Reading a nanobody interface on a trigger factor domain

A phenylalanine on one of the target's helices joins a methionine, a valine and nearby isoleucines to form a nonpolar patch in a site otherwise dotted with charges. The target is a trigger factor C-terminal domain-containing protein from the Patescibacteria group, and the binder is a nanobody of 121 residues.

Target sequence: MDQTQLQQNIVKELGLEELNEGTQKEILAKMTESVLKRITVNVLEKLSEPDLNEFEKMQQAGNAEAVDNFLKSKIENYEQVVQDTIIQFKEEMKDTIQTLKKDLV

Starting nanobody: QVQLQESGGGLVQPGGSLRLSCAASGRISLLSAVSWFRQAPGKEREFVAVAIGGLDFTFYADSVQGRFTVSRDDAKNTVYLQMNSLKPEDTAVYYCAITRATPGGGLSTYWGQGTQVTVSA

The predicted pose of the binder on its target:
């Protein structure tokens, strides 16, 4: 079963449907930014310091293919690190939203 | 830098389907988000869909939820937007974009040129 066939309505999954459309879009944009940064941090934490320096040089040079190949070669479970980060992020977001929806007012 | 080219737009009747392609000039990293946006005449560009970490985290604007699906073919460095049950309201220029973290903690976004989708009887 393809993950895209699961109910992927993130607005309903997070309980955001009561918010106006502009607020929903702002939250979704911030989620995208946050998860990308967290993925990047968690992946780069797996590199030795010399490998991190090499990654930074490749990133500055703008060679996206070389960056991805490098990360895959240096991190045995590269795809799993990314996947696990996303799973954890989604669980944390669900918990955060549920807490906010229980707001005392 | 990454160059993006959309294709697959066209004229289609209501209820029909189209598959948009976004071909990248190089491999799309798992540290990237690939997004689809659209802009109808006289309106602001709006979010349609995003895939983060490959396809591990995908989500859609409410207006297209259940009708549109993102997929990708890594061998071709291409991301797709499958659009089913199309409505006249889906008429727009569709853009793909790639976003990634930069040194220093910011984000960079690279945009394609856009492809026209017209849904009309």
């Amino acid at each position: 079963m393809d993950q895209t066939q699961l109910q992927q309505n993130i607005v309903k999954e997070l309980g955001l449907e009561e918010l106006n459309e502009g607020t929903q879009k702002e939250i979704l944009a911030k989620m995208t930014e946050s998860v990308l940064k967290r993925i990047t941090v968690n992946v780069l934490e797996k590199l030795s310091e010399p490998d991190l320096n090499e990654f930074e040089k490749m990133q500055q040079a703008g060679n996206a293919e070389a960056v991805d190949n490098f990360l895959k070669s240096k991190i045995e479970n590269y795809e799993q690190v990314v996947q696990d980060t996303i799973i954890q992020f989604k669980e944390e977001m669900k918990d955060t939203i549920q807490t906010l929806k229980k707001d005392l007012v | 830098q990454v160059q993006l080219q959309e294709s697959g737009g066209g004229l289609v009747q209501p209820g029909g389907s189209l598959r948009l392609s976004c071909a990248a000039s190089g491999r799309i990293s798992l540290l990237s988000a690939v997004s689809w946006f659209r802009q109808a005449p006289g309106k602001e560009r709006e979010f349609v869909a995003v895939a983060i970490g490959g396809l591990d985290f995908t989500f859609y604007a409410d207006s297209v939820q259940g009708r549109f699906t993102v997929s990708r073919d890594d061998a071709k460095n291409t991301v797709y937007l499958q659009m089913n049950s199309l409505k006249p309201e889906d008429t727009a220029v569709y853009y793909c974009a790639i976003t990634r973290a930069t040194p220093g903690g910011g984000l960079s976004t690279y945009w394609g040129q856009g492809t026209q989708v017209t849904v009309s009887a």

All structures and binding outcomes here are computed, not measured at the bench. Each mutant is built from the best binder so far, called the parent, and compared with it.

We begin with S29L+F59E. In the binder, Ser29 of CDR1 only grazes target Asp68 and Tyr78, while Phe59 of CDR2 rests on target Ile10 and Leu28. With these changes, the predicted hold on the target loosens greatly, and no reliable pose emerges. A charge placed against two aliphatic side chains is a plausible cause, although S29L may contribute.

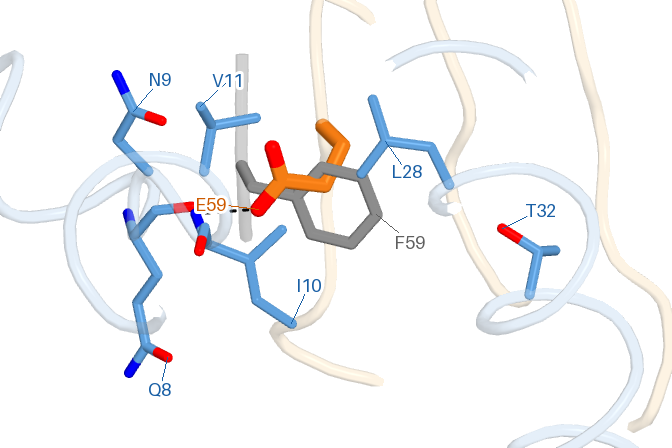
F59E near target Ile10 and Leu28, with the old side chain gray, the new one orange and target residues blue. Dashes in these pictures mark polar contacts in a single prediction; the text follows the consensus of the predictions, so the two can differ.

In T58N+L107G, binder Thr58 starts out brushing target Gln8, and Leu107 of CDR3 lies against target Glu33. The calculation reports essentially unaltered binding, so the parent stays. Neither new residue keeps a steady contact. The pose shifts, and binder Leu30 trades target Glu79 and Val82 for Asp68 and Lys72. The leucine at 107 appears dispensable, at least when the binder can resettle.

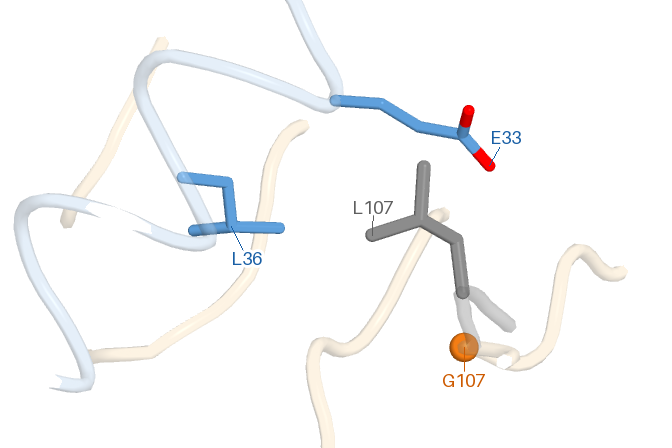
L107G beside target Glu33 and Leu36.

A101K+L107I alters CDR3, where Ala101 sits on target Thr40 and Leu107 on target Glu33. The computed verdict is greatly reduced binding. The binder cannot be placed with confidence, so there are no contacts to read. Since position 107 tolerates glycine, suspicion falls on Lys101, a long, charged side chain replacing a methyl group.

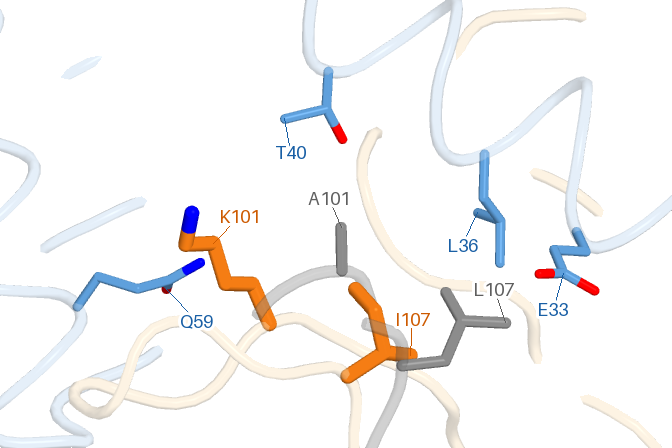
A101K+L107I laid onto the parent's pose, with target Glu33, Leu36, Thr40 and Gln59.

A33K+F59E replaces binder Ala33, which touches target Leu36, and Phe59, which covers target Ile10 and Leu28. Engineered into the parent, the pair is predicted to loosen binding severely, leaving no trustworthy pose. Both changes offer a charge to nonpolar surface, which probably cannot repay the cost of stripping away its water.

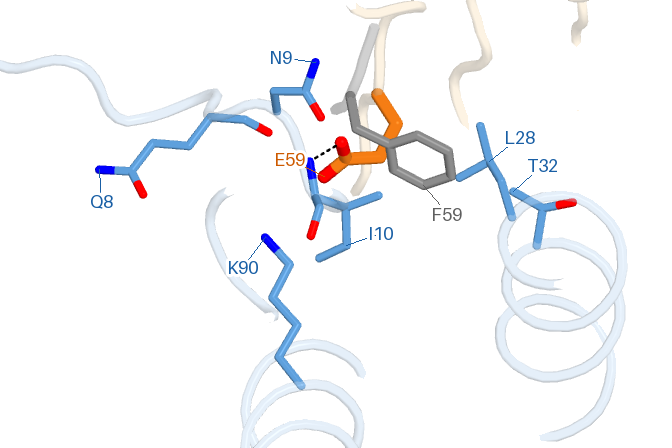
F59E among target Ile10, Leu28, Thr32 and Lys90.

Now consider L30F+L31V+V50I. Binder Leu30 lies against target Tyr78, Glu79 and Val82, binder Leu31 nestles among target Val43, Phe55 and Leu71, and binder Val50 skims target Thr32. The modelled outcome is a large loss of binding, with no dependable placement. All three replacements remain hydrophobic, so the likely problem is shape: phenylalanine is broader than leucine, and valine has less reach.

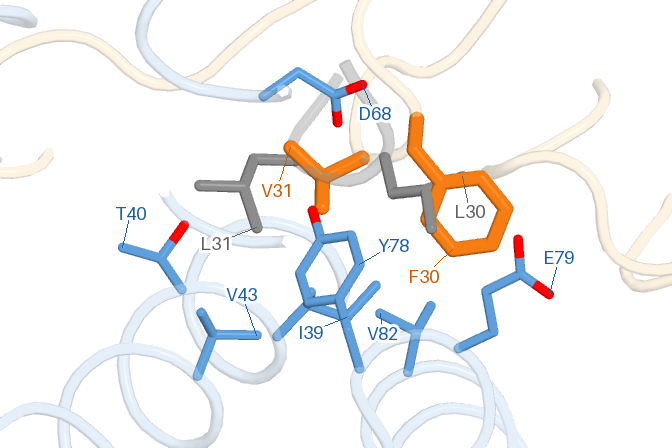
L30F+L31V with target Val43, Tyr78, Glu79 and Val82.

V50R+F57D changes the binder's lightly engaged Val50, next to target Thr32, and its Phe57, which is surrounded by target Ile10, Met31, Val35, Ile86, Phe89 and Lys90. With this pair, the computed grip weakens sharply and the pose becomes uncertain. Arginine may be too large for the space beside target Thr32. The ring at 57 is also gone, but this mutant cannot show whether that matters by itself.

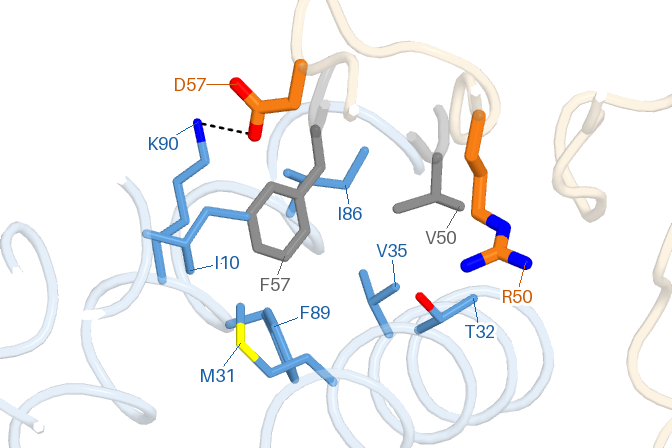
V50R+F57D with target Met31, Thr32, Val35 and Phe89.

L30Y+L107R exchanges two binder leucines, the first touching target Tyr78, Glu79 and Val82, the second target Glu33. The prediction is badly impaired binding, without a credible pose. Arginine near glutamate looks attractive on paper, but a salt bridge also needs suitable geometry. An aromatic ring at 30 again accompanies a loss, suggesting that it may crowd this spot.

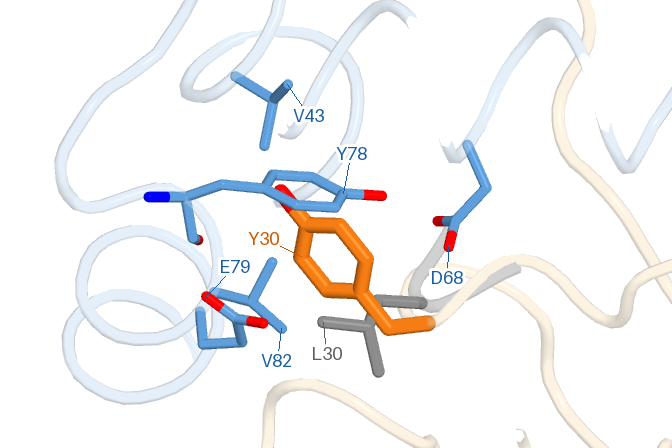
L30Y laid onto the parent's pose, near target Asp68, Tyr78, Glu79 and Val82.

In S29F+I52T+D56A, binder Ser29 has only glancing contact with target Asp68 and Tyr78, whereas Ile52 leans on target Thr32 and Val35, and Asp56 on target Gln83. The predicted verdict is much reduced binding, and no pose can be trusted. Threonine may offer too little nonpolar surface at 52, or a bulky residue at 29 may disturb CDR1; the effects cannot be separated.

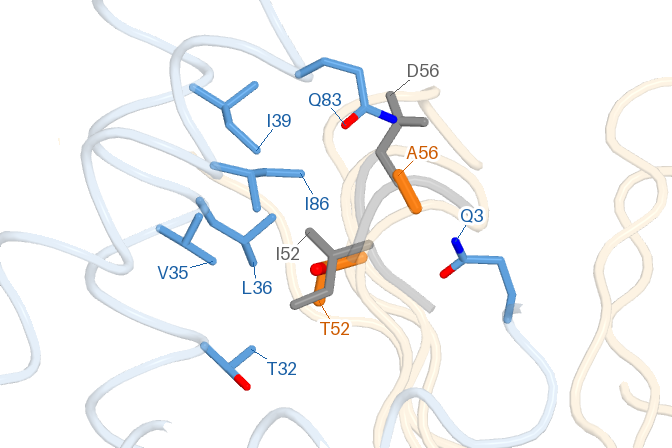
I52T+D56A with target Thr32, Val35, Gln83 and Ile86.

L30F+L31V revisits the CDR1 leucines, one facing target Tyr78, Glu79 and Val82 and the other target Val43, Phe55 and Leu71, while leaving binder Val50 alone. The computed outcome is a large loss of binding, again with no reliable pose. V50I is therefore not needed to explain the earlier loss. Reshaping these two leucines is enough, though we cannot say which matters more.

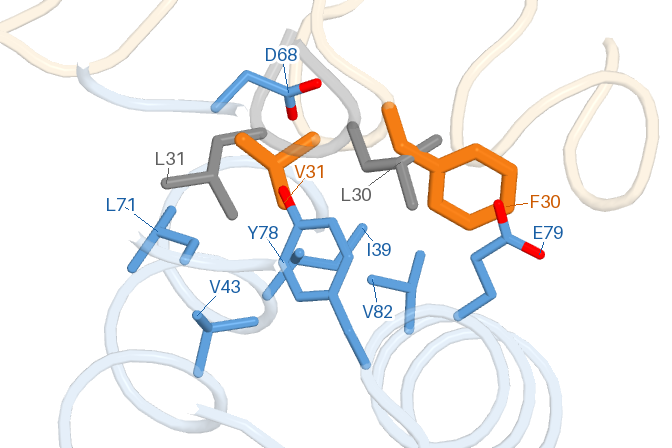
L30F+L31V with target Val43, Leu71, Tyr78 and Val82.

F57W+A101V enlarges binder Phe57, in the patch of target Ile10, Met31, Val35, Ile86, Phe89 and Lys90, and binder Ala101, on target Thr40. With these changes, the predicted hold tightens, and this mutant becomes the parent. Trp57 keeps the same partners. Val101 now reaches target Leu36 and Lys37 as well as Thr40, and makes a backbone hydrogen bond to target Gln59, while binder Phe59 adds target Met31. Fuller nonpolar packing is the likely benefit, but neither change can claim it alone.

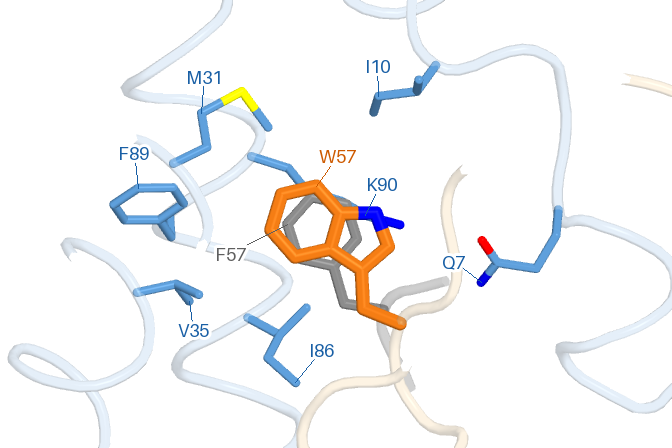
F57W among target Ile10, Met31, Val35, Ile86, Phe89 and Lys90.

W57D+T58G removes the new tryptophan from that patch and trims binder Thr58, which has no steady contact in this parent. The calculation returns roughly unaltered binding, and the changes are not kept. Asp57 hydrogen bonds to target Gln7, and several packing contacts disappear. Meanwhile binder Arg27 gains target Ala64, and binder Leu30 gains target Asp68 and Lys72. These may compensate, but the contacts do not fully explain why losing so large a ring costs so little.

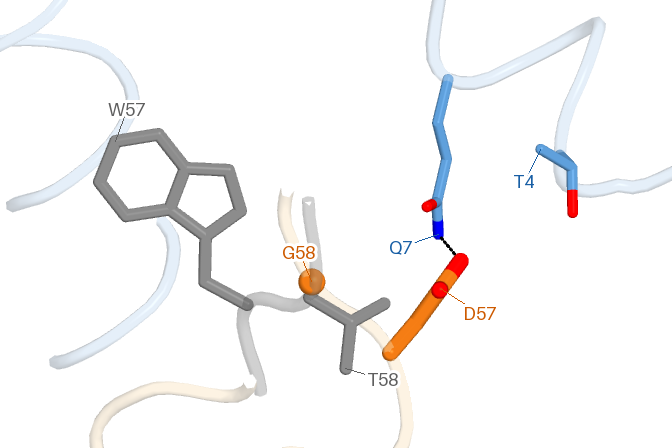
W57D+T58G near target Thr4 and Gln7, with the parent laid onto the mutant's pose.

L55G+D56A+L107V shortens three binder side chains. Leu55 has no lasting partner, Asp56 meets target Gln83, and Leu107 lies along target Glu33 and Lys37. Built into the parent, the trio is predicted to tighten binding, and all three changes are carried forward. Gly55 remains out of contact, Ala56 just brushes target Gln83 and Ile86, and Val107 keeps both partners. Framework Phe47 gains target Lys25, while binder Val101 loses its hydrogen bond. The contacts offer no clear explanation; perhaps a less bulky CDR2 lets the nanobody settle more comfortably.

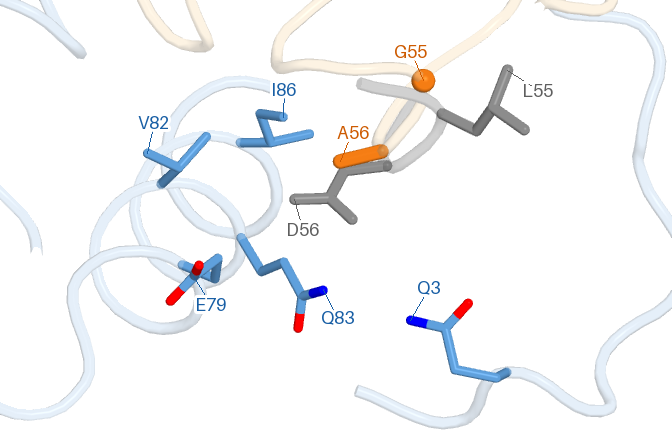
L55G+D56A near target Glu79, Val82, Gln83 and Ile86.

In I52E+G105T, binder Ile52 rests on target Thr32 and Val35, and Gly105 scarcely reaches target Lys37. The modelled verdict is sharply reduced binding. Glu52 keeps the same neighbours and even hydrogen bonds to the backbone of target Leu36. Thr105 makes no steady contact, and binder Asp62 loses its hydrogen bond to target Asn9. Burying a carboxylate probably costs more than the new bond returns, and the CDR3 loop may also miss glycine's flexibility.

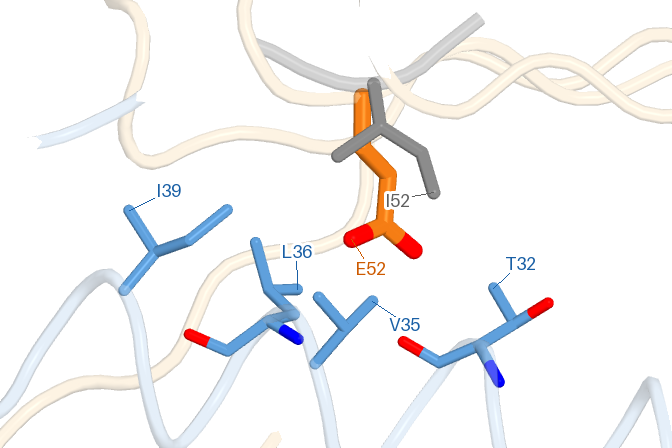
I52E with target Thr32, Val35, Leu36 and Ile39.

R27K+I52Y changes binder Arg27, which lies against target Glu65 and forms a salt bridge with target Asp68, along with Ile52 on target Thr32 and Val35. The predicted outcome is a large loss of binding. Yet Lys27 preserves the bridge and adds a hydrogen bond to target Asn69, and Tyr52 adds one to target Thr32. The pose shifts, however, and framework Glu46 loses its salt bridge to target Lys25. The larger tyrosine may push the binder out of position, so that local gains come with a distant loss.

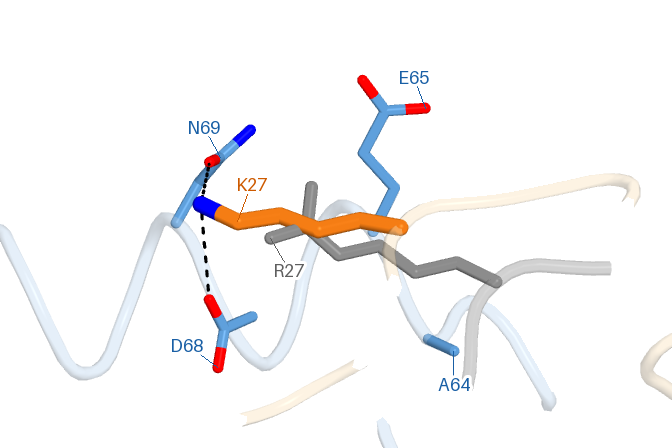
R27K with target Ala64, Glu65, Asp68 and Asn69.

Take S29A+L30S+V50Y. In the current parent, Ser29 hydrogen bonds to target Asp68, Leu30 touches target Tyr78 and Glu79, and Val50 grazes target Thr32. With these changes, the computed hold loosens greatly. Ala29 cannot supply serine's hydroxyl, although Ser30 makes a backbone hydrogen bond to target Asp68 and also bonds to target Tyr78. Tyr50 presses on target Thr32, the pose moves, and the bridge from binder Glu46 to target Lys25 breaks again. Extra bulk facing Thr32 is a plausible common cause.

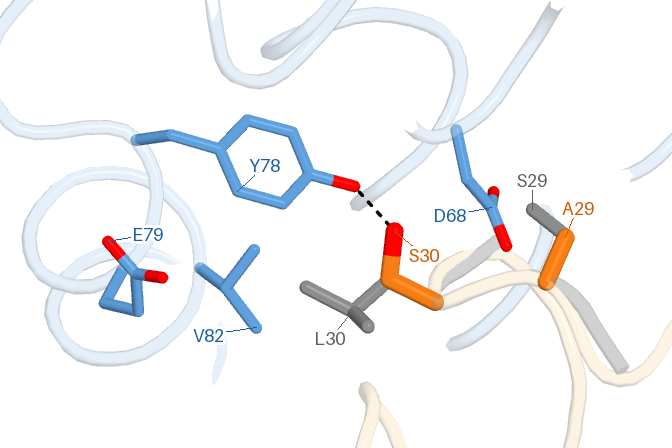
S29A+L30S with target Asp68, Tyr78, Glu79 and Val82.

I28L+L31Y pairs binder Ile28, in faint contact with target Asp68, and Leu31, here seated on target Val43 and Leu71. The calculation gives impaired binding, so the parent stands. Leu28 has no stable partner. Tyr31 retains target Leu71 but exchanges Val43 for Val67, and binder Arg27 loses its salt bridge. The longer ring probably cannot sit where leucine does, and unsettles the loop.

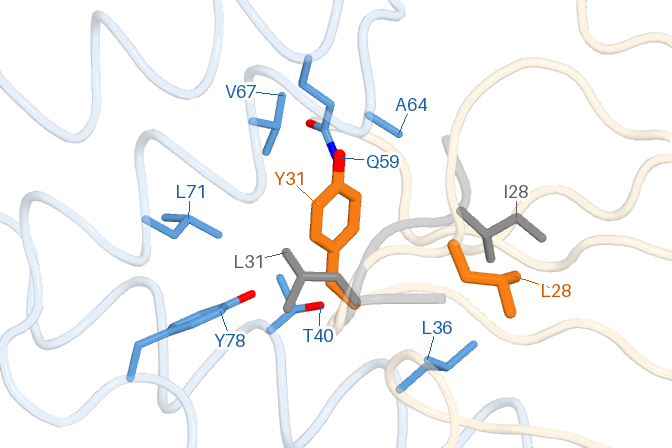
I28L+L31Y with target Ala64, Val67, Leu71 and Tyr78.

L30I+T58I changes binder Leu30, on target Tyr78 and Glu79, and Thr58, which lacks a steady contact. The predicted verdict is improved binding, making this the new parent. Ile30 fits against target Asp68, Lys72 and Tyr78, with a backbone hydrogen bond to Asp68. Ile58 still has no regular partner, but nearby Ala56 gains a backbone hydrogen bond to target Gln83, while binder Ala33 leaves target Leu36. Isoleucine branches closer to the backbone than leucine and may seat CDR1 better, though an indirect effect of Ile58 is also possible.

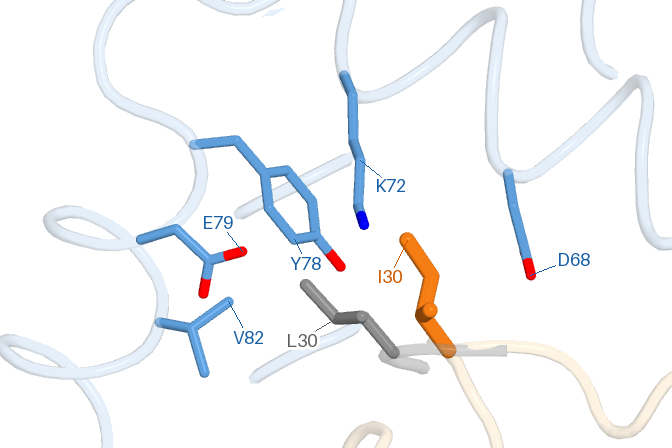
L30I with target Asp68, Lys72, Tyr78 and Glu79.

L31F+F59L+T99I touches all three binder loops. Leu31 meets target Val43, Phe55 and Leu71, Phe59 covers target Ile10, Leu28 and Met31, and Thr99 sits on target Leu36. Introduced into the parent, these changes are predicted to loosen binding greatly. Phe31 swaps target Val43 for Thr40, Leu59 no longer reaches target Leu28, and Ile99 stays on target Leu36. The pose shifts, and binder Ser29 and Ile30 both lose their hydrogen bonds to target Asp68. Too much bulk at 31 and too little at 59 would be a reasonable explanation.

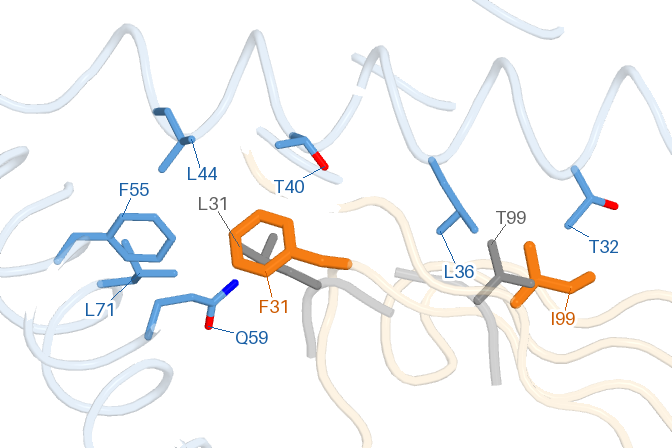
L31F+T99I with target Leu36, Thr40, Phe55 and Leu71.

The best design overall carries L30I+L55G+D56A+F57W+T58I+A101V+L107V. It is predicted to bind far better than the starting nanobody, and its interface is modelled with confidence.

Final sequence: QVQLQESGGGLVQPGGSLRLSCAASGRISILSAVSWFRQAPGKEREFVAVAIGGGAWIFYADSVQGRFTVSRDDAKNTVYLQMNSLKPEDTAVYYCAITRVTPGGGVSTYWGQGTQVTVSA

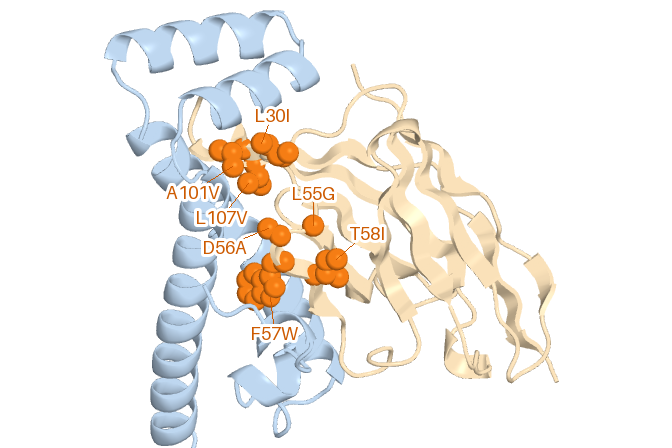
The whole final complex, with the target pale blue, the binder pale orange and side chains that differ from the start as orange spheres.

What does this target want from a binder? In CDR1, the predictions favor a polar network around target Asp68, made of a salt bridge from Arg27 and hydrogen bonds from Ser29 and the backbone at 30. Beside it they favor medium aliphatic side chains, with Ile30 on target Tyr78 and Leu31 among target Val43, Phe55 and Leu71.

In CDR2 they favor Ile52 on target Thr32 and Val35, Phe59 across target Ile10, Leu28 and Met31, and small residues at 55 and 56. Trp57 covers the patch around target Phe89, although one mutant does about as well without it. In CDR3, compact valines at 101 and 107 suit the target helix from Glu33 to Thr40. The framework takes part too, with Glu46 and Phe47 meeting target Lys25.

The predictions disfavor designs with aromatic rings at binder positions 30 or 31, extra bulk at 50, polar or oversized replacements at 52, loss of the ring at 59, or lysine at 33 or 101. Because every mutant combines changes, each of these preferences is an inference. Together they point to closely fitting nonpolar side chains that leave the bonds to target Asp68 and Lys25 undisturbed.